Mutating a minibinder against BamD

The target is the outer membrane protein assembly factor BamD from Desulfovibrionaceae.

Target sequence: MIWPTTSTQEALEFFGRLRETYPNSEYAQKSVEEMKNCRRLLAEHELYLGDVFWNMNNYGPAWRRYTYIVDNFPDVPEVSAHAKEKALSAYYRYREQQSQKAREQIQGSWKRWFDWL

Starting binder sequence: SNAEEDDKKFRKEMRKAAEYIVRRMRRRRRSAAEARLLRELERLLRRLFGDDDDDDDDDELMQALIRVIAIFLFVYL

The two are predicted to dock like this:
Amino acid sequence: MIWPTTSTQEALEFFGRLRETYPNSEYAQKSVEEMKNCRRLLAEHELYLGDVFWNMNNYGPAWRRYTYIVDNFPDVPEVSAHAKEKALSAYYRYREQQSQKAREQIQGSWKRWFDWL
Amino acid sequence: SNAEEDDKKFRKEMRKAAEYIVRRMRRRRRSAAEARLLRELERLLRRLFGDDDDDDDDDELMQALIRVIAIFLFVYL
């Protein structure tokens, strides 16, 4: 399991502590909500990028993008759980593509050989 | 009031965080995007905490400051 970056977790904890330390500050309350919203939007943007590759049948980069979300956005479970499912699917589709390319290369090699004879 | 006092203290903490980010970013190579955002952070610091006092529309400026701090903390640092 890859931990989220220390600075992300520290930043979220920092703003949470400020909210607790200054409970009557509307700015402190809004800052916690803004941090959570910012994290959600960043995670959704990364998911969109993964989906672009996925919709192009480009499953290697899609897999890497979805895995990045799983590794770096555990604090956004609604997106990271979905990204985990997509990462697994992208991985198997990528492997299927590579296996097909290998089979086609072998078949073409044999056909060229037989045609030579 | 308690709300006014807490807001003053929170504002001071945001100044400290912004100044820390400025110092850390100045010691690094920066992309064009990072450099633009750093200039915006420095502009917000001057408007919120500069010699011209805090009598401007602080609510919008503070929200912008918090947003820029968030971008640095979550994207660049």
């Amino acid at each position: 399991m890859i931990w989220p970056t220390t600075s992300t977790q520290e930043a979220l904890e920092f703003f949470g502590r400020l909210r607790e330390t200054y409970p009557n500050s509307e700015y402190a309350q809004k800052s916690v909500e803004e941090m959570k919203n910012c994290r959600r939007l960043l995670a959704e943007h990364e998911l969109y990028l993964g989906d672009v590759f996925w919709n192009m049948n480009n499953y290697g980069p899609a897999w890497r993008r979805y895995t990045y979300i799983v590794d770096n956005f555990p604090d956004v479970p609604e997106v990271s759980a979905h990204a985990k499912e997509k990462a697994l699917s992208a991985y198997y589709r990528y492997r299927e593509q590579q296996s097909q390319k290998a089979r086609e290369q072998i078949q073409g090699s044999w056909k060229r050989w037989f045609d030579w004879l | 009031s308690n709300a006014e006092e807490d807001d003053k203290k929170f504002r001071k903490e945001m100044r400290k965080a912004a100044e820390y980010i400025v110092r850390r970013m100045r010691r690094r190579r920066r992309s064009a995007a990072e450099a633009r955002l750093l200039r915006e952070l420095e502009r917000l610091l001057r408007r919120l905490f500069g010699d011209d006092d805090d009598d401007d529309d602080d609510d919008e400026l503070m929200q912008a400051l918090i947003r820029v701090i968030a971008i640095f903390l979550f994207v660049y640092l």

All structures and effects on binding described here are computed predictions, not laboratory measurements.

Step 1. The predicted effect of A3Y+E13L on binding is detrimental, so the starting design remains the reference, the best design so far. Binder Tyr3 touches target Asn24 just as alanine does. Binder Leu13 keeps the glutamate's contact with target Leu18 and adds Met1, Trp3 and Tyr22. These extra contacts do not explain the decline.

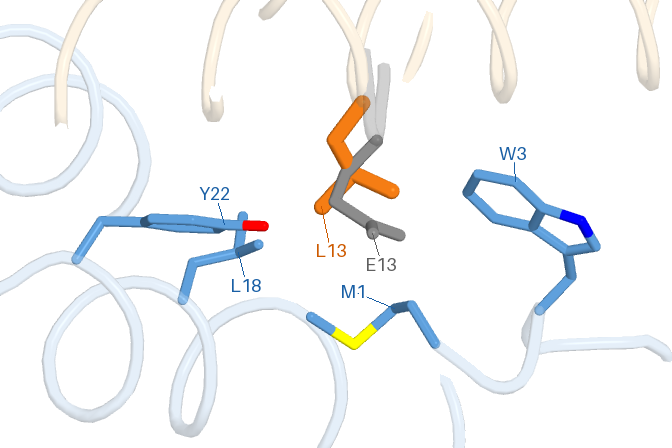
Binder mutation E13L with target Met1, Trp3, Leu18 and Tyr22, showing the old side chain in gray, the new one in orange and target residues in blue. Dashes in these pictures mark polar contacts in a single prediction; the text follows the consensus of the predictions, so the two can differ.

Step 2. F10T+F74H is likely a major setback and is dropped. Binder Thr10 gains a hydrogen bond to target Ser25 but cannot reach Ser31 as phenylalanine does. Binder His74 loses target Thr8 and Leu12, although it finds other neighbors, including Cys38 and Leu42. Both phenylalanines sit against partly hydrophobic surfaces, which smaller, more polar side chains probably cover less well.

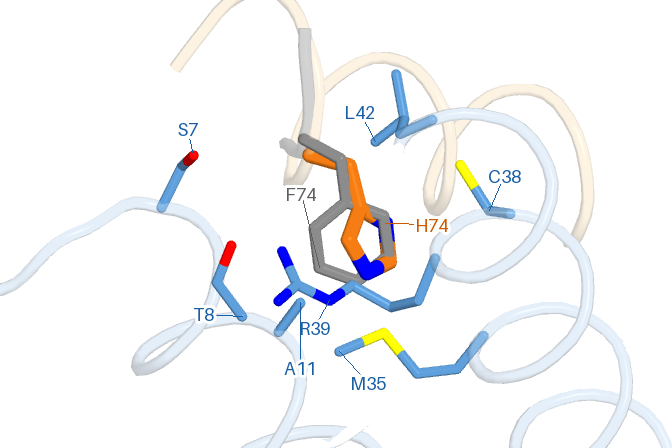
Binder mutation F74H with target Ser7, Thr8, Ala11, Met35, Cys38, Arg39 and Leu42.

Step 3. The binder bearing D7A+L73Q is predicted to engage the target far less tightly than the reference does, and is discarded. In the reference, binder Asp7 hydrogen-bonds to target Ser25 and the Glu26 backbone, while binder Leu73 lies against target Ala11 and Phe15. Alanine cannot make those side-chain bonds, and glutamine brings an amide to a nonpolar patch. Either could matter, but the variant's placement is too uncertain to read contacts from.

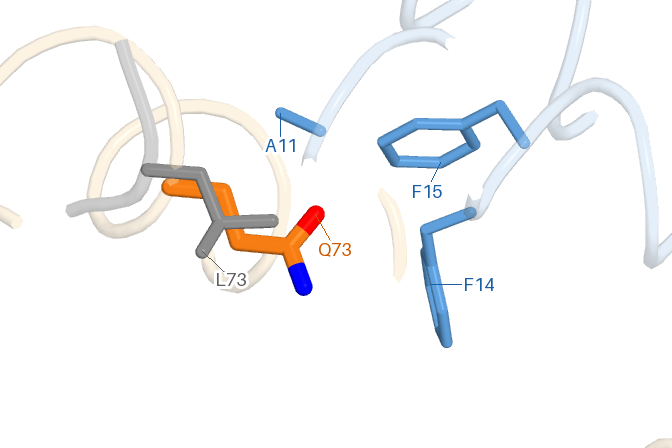
Binder mutation L73Q with target Ala11, Phe14 and Phe15.

Step 4. With K9F+D58Y+L73N+F74Y, predicted binding deteriorates sharply, and the reference stands. Binder Phe9 meets target Tyr22 as lysine does, and binder Tyr58 settles against target Tyr27. Binder Asn73 loses target Phe15, while binder Tyr74 trades target Leu12 for Cys38 and Leu42. Added polarity at these last two sites may be costly, though four simultaneous mutations leave the cause open.

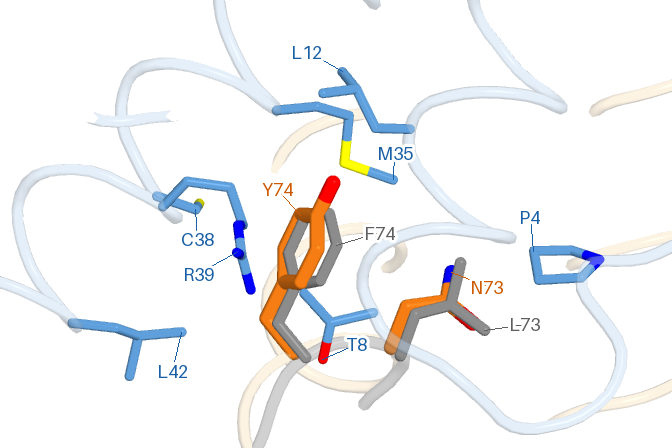
Binder mutations F74Y+L73N with target Pro4, Thr8, Leu12, Met35, Cys38, Arg39 and Leu42.

Step 5. K9G is predicted to enhance affinity and is carried into a new reference. Binder Lys9 rests on target Tyr22, whereas glycine only grazes it, and binder Phe10 now reaches that ring. Glycine usually destabilizes a helix, but removing the side chain here may let the binder's first helix seat better.

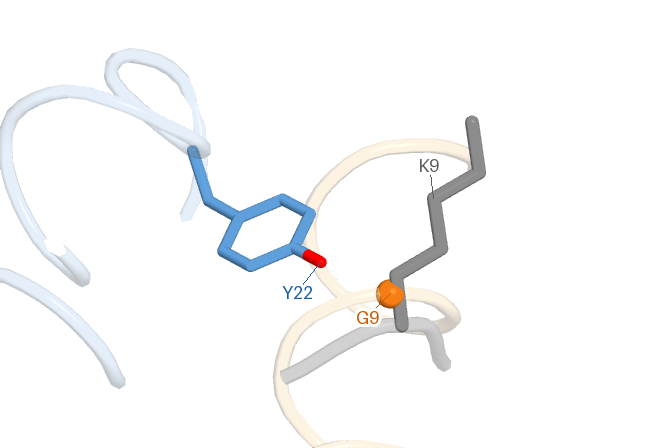
Binder mutation K9G with target Tyr22.

Step 6. The G9A+Y20R+D59P+F74L variant should bind about as well as the reference, which is retained. Binder Ala9 touches target Tyr22, and binder Phe10 loses it again. Binder Arg20 finds no lasting partner, and Pro59 gives up a hydrogen bond to target Tyr27. Binder Leu74 loses target Leu12 and Phe15 but keeps most of the pocket and adds Leu42, suggesting that leucine is a workable hydrophobic substitute.

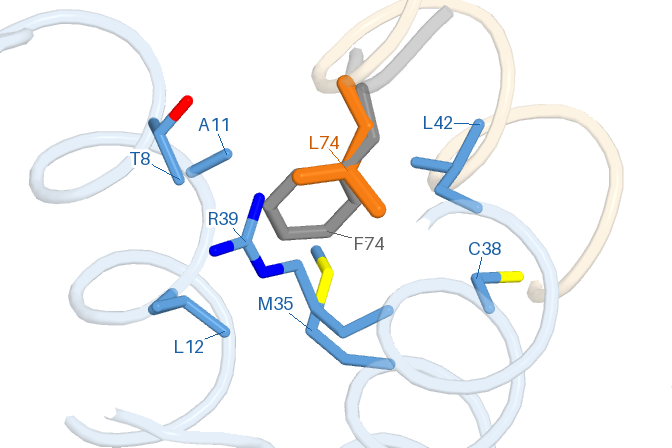
Binder mutation F74L with target Thr8, Ala11, Leu12, Met35, Cys38, Arg39 and Leu42.

Step 7. The computed effect of E13D+Y20E+D59L+I71T on binding is neutral, so none is kept. The shorter binder Asp13 hydrogen-bonds to target Tyr22 but loses Met1 and Leu18. Binder Leu59 exchanges the hydrogen bond to target Tyr27 for packing on both Tyr27 and Lys30. Binder positions 20 and 71 hardly engage the target before or after. Gains and losses may simply cancel.

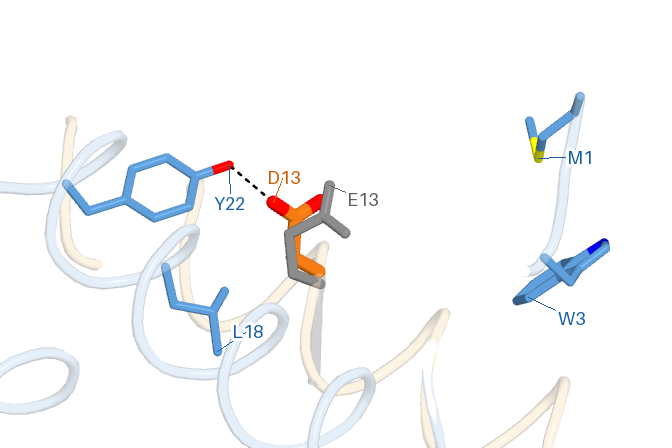
Binder mutation E13D with target Met1, Trp3, Leu18 and Tyr22.

Step 8. Y20R+A70F is likely a large setback and is not adopted. Binder Arg20 again has no stable contact. Binder Ala70, in the third helix, touches only target Phe15, whereas phenylalanine also reaches Ala11, Met35, Cys38 and Arg39. Meanwhile, binder Phe10 loses target Ser31 and binder Asp59 loses its packing on target Tyr27. The bulky ring may wedge the surfaces out of register.

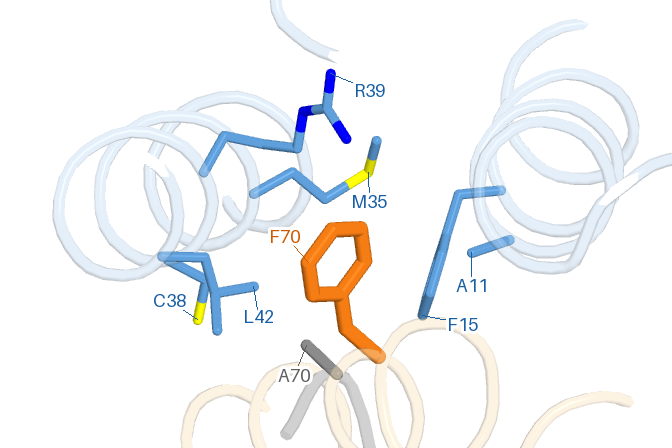
Binder mutation A70F with target Ala11, Phe15, Met35, Cys38, Arg39 and Leu42.

Step 9. The binder bearing D6Q is expected to engage the target about as tightly as the reference does, so aspartate stays. Binder Asp6 hydrogen-bonds to the side chain and backbone of target Asn24. Glutamine instead bonds to the backbones of Asn24 and Ser25. This target loop apparently accepts either polar partner, with no need for a negative charge.

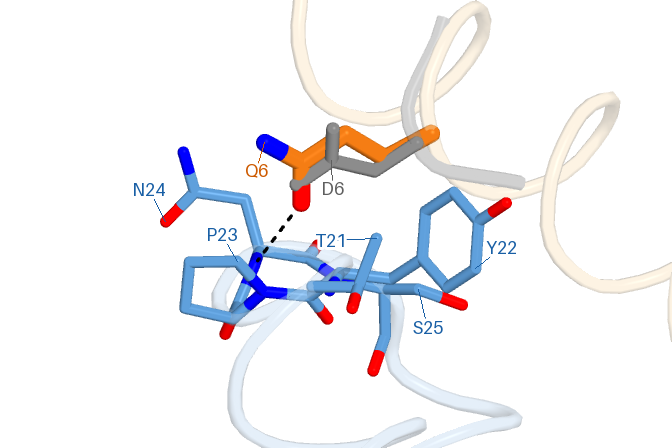
Binder mutation D6Q with target Thr21, Tyr22, Pro23, Asn24 and Ser25.

Step 10. With K12R, predicted binding deteriorates, and lysine is retained. Binder Lys12 has no persistent target contact, and arginine only brushes target Tyr22. Binder Phe10 loses Tyr22, however, and other packing shifts partly undo those of step 5. Even a charge-preserving mutation at the edge may disturb how the helix sits.

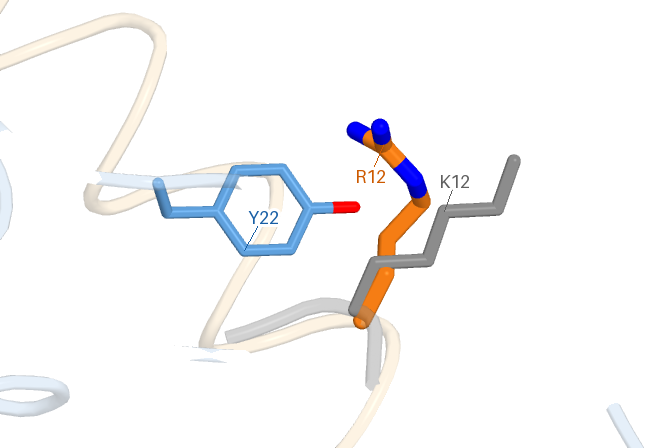
Binder mutation K12R with target Tyr22.

Step 11. E13D+F74I is predicted to reduce affinity and is set aside. Binder Asp13 keeps the glutamate's neighbors this time and adds a hydrogen bond to target Tyr22. Binder Ile74 holds target Met35, Cys38 and Arg39 but loses Thr8, Ala11, Leu12 and Phe15. Since E13D also appears in a neutral variant, isoleucine is the likelier cause: it is hydrophobic but spans only one side of the pocket.

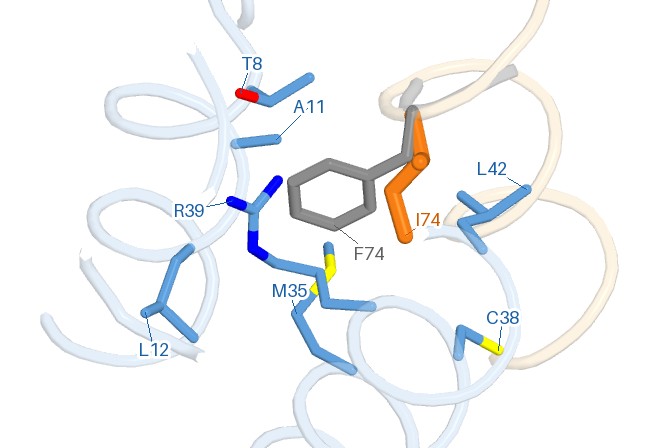
Binder mutation F74I with target Thr8, Ala11, Leu12, Met35, Cys38, Arg39 and Leu42.

Step 12. The F10I+Y20R+F74H+L77I variant should bind less tightly than the reference, which stays in place. Binder Ile10 gains target Ser25 but loses Leu18 and Ser31. Binder His74 gains target Leu42 but loses Thr8, Leu12, Phe15 and Arg39. Binder Arg20 and Ile77 contribute little contact. As in step 2, both phenylalanines go together, so their individual importance cannot be separated.

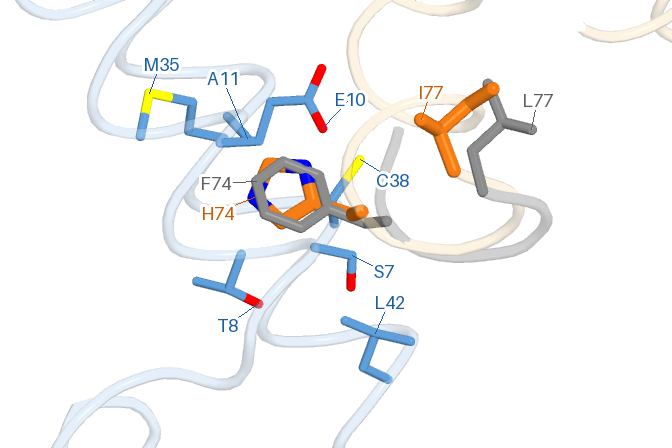
Binder mutations F74H+L77I with target Ser7, Thr8, Glu10, Ala11, Met35, Cys38 and Leu42.

Step 13. The predicted effect of Y20F+A70V on binding is favorable, and both mutations enter the reference. Binder Tyr20 only skims target Pro4 and Thr5, whereas phenylalanine packs against Trp3. Binder Val70 keeps target Phe15 and adds Glu34, Met35 and Cys38, plausibly filling space that alanine leaves empty. Either mutation, or both, may supply the gain.

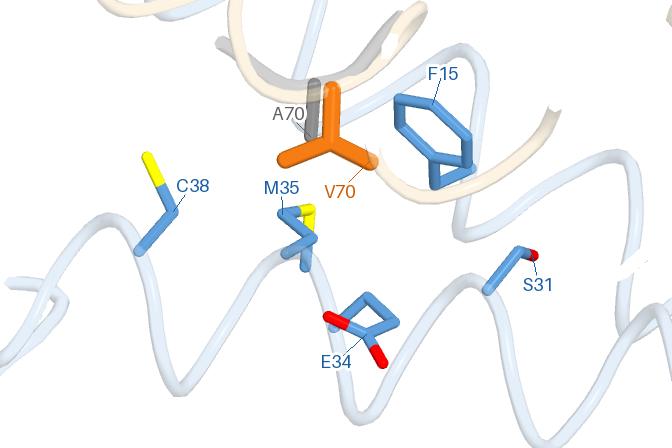
Binder mutation A70V with target Phe15, Ser31, Glu34, Met35 and Cys38.

Step 14. D58F+V70F is likely a severe setback, leaving the reference unchanged. Binder Phe58 reaches target Tyr27, which aspartate does not reliably do. Binder Phe70 gains target Ala11 and Arg39 and loses Glu34, while binder Phe10, Leu73 and Phe74 each lose a target neighbor. Together with step 8, this suggests that position 70 has too little room for phenylalanine.

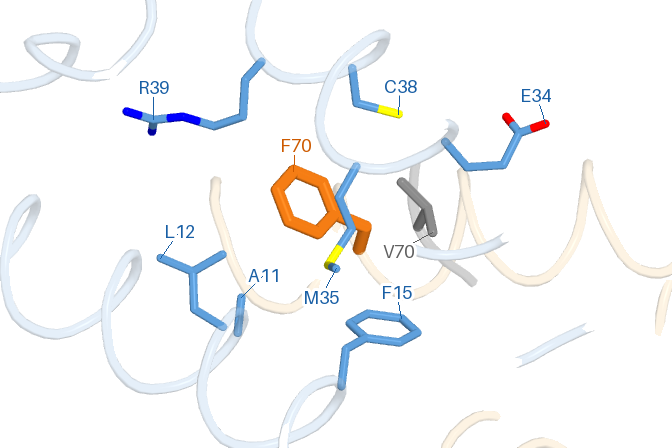
Binder mutation V70F with target Ala11, Leu12, Phe15, Glu34, Met35, Cys38 and Arg39.

Step 15. The binder bearing L77K is predicted to engage the target about as tightly as the reference does, and leucine is kept. The binder's terminal Leu77 makes slight contact with target Thr6, while lysine hydrogen-bonds to target Thr8. A bond at a chain end may be worth little because water competes for both partners.

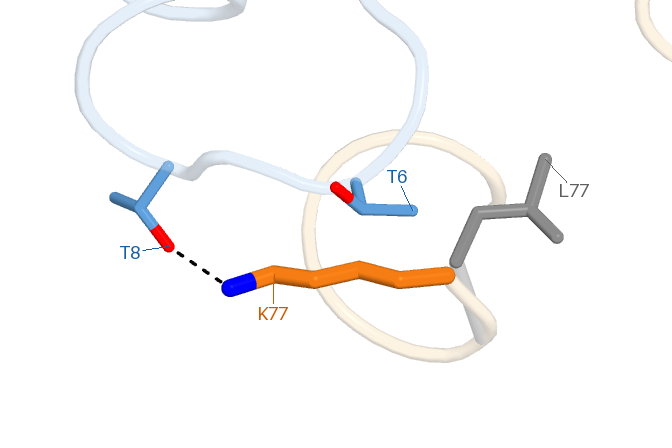
Binder mutation L77K with target Thr6 and Thr8.

Step 16. With A3M+A17Y+I69T+L73T, predicted binding improves, and all four are carried forward. Binder Tyr17 packs on target Trp3, Pro4 and Phe14, a patch that alanine scarcely reaches. Binder Thr73 keeps target Phe15 but gives up Pro4 and Phe14, so the tyrosine may be taking over from the leucine. Binder Met3 and Thr69 have little or no target contact, and binder Glu13 gains a hydrogen bond to target Trp3. Tyr17 is an attractive explanation, but no variant isolates it.

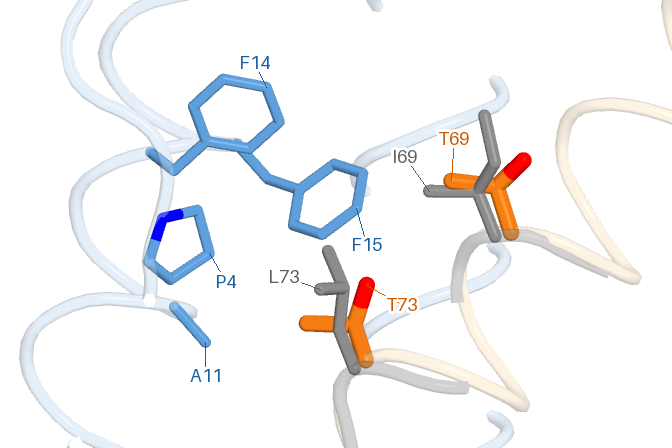
Binder mutations L73T+I69T with target Pro4, Ala11, Phe14 and Phe15.

The best design overall is that of step 16, carrying A3M+K9G+A17Y+Y20F+I69T+A70V+L73T. It is predicted to bind far better than the starting design, with a confidently modelled interface.

Final binder sequence: SNMEEDDKGFRKEMRKYAEFIVRRMRRRRRSAAEARLLRELERLLRRLFGDDDDDDDDDELMQALIRVTVIFTFVYL

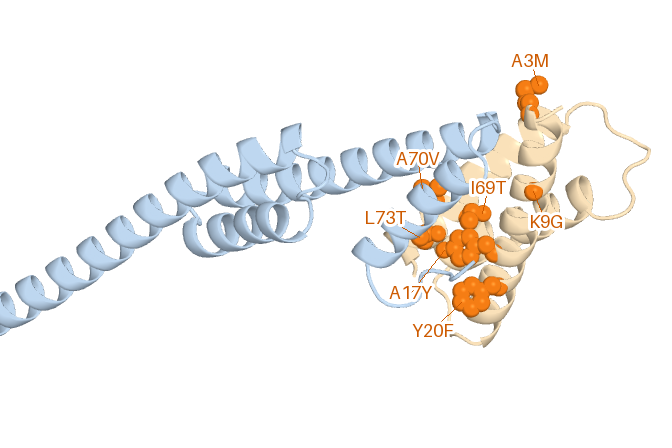
The final complex, with the target in pale blue, the binder in pale orange and side chains that differ from the start as orange spheres.

The predictions favor two large hydrophobic anchors on the binder: Phe10 against target Leu18, Tyr22, Tyr27, Ala28 and Ser31, and Phe74 between the target helices bearing Leu12 and Met35. Leucine appears tolerable at 74. They also favor glycine at binder position 9, a compact hydrophobe such as valine at 70, and aromatic rings at 17 and 20 beside target Trp3. Around these, the final binder keeps hydrogen bonds from Asp6 and Asp7 to target Asn24 and Ser25, and a salt bridge from Arg67 to target Glu34.

On the binder, the predictions disfavor arginine at 12 and, with the caveat that these come from combined mutations, phenylalanine at 70, replacement of Phe10, and histidine, tyrosine or isoleucine at 74. Glutamine and asparagine at 73 appear only in much poorer variants, but threonine is accommodated alongside Tyr17, so polarity alone is not the issue there. Throughout, a side chain's fit with its neighbors seems to matter more than how many target residues it touches.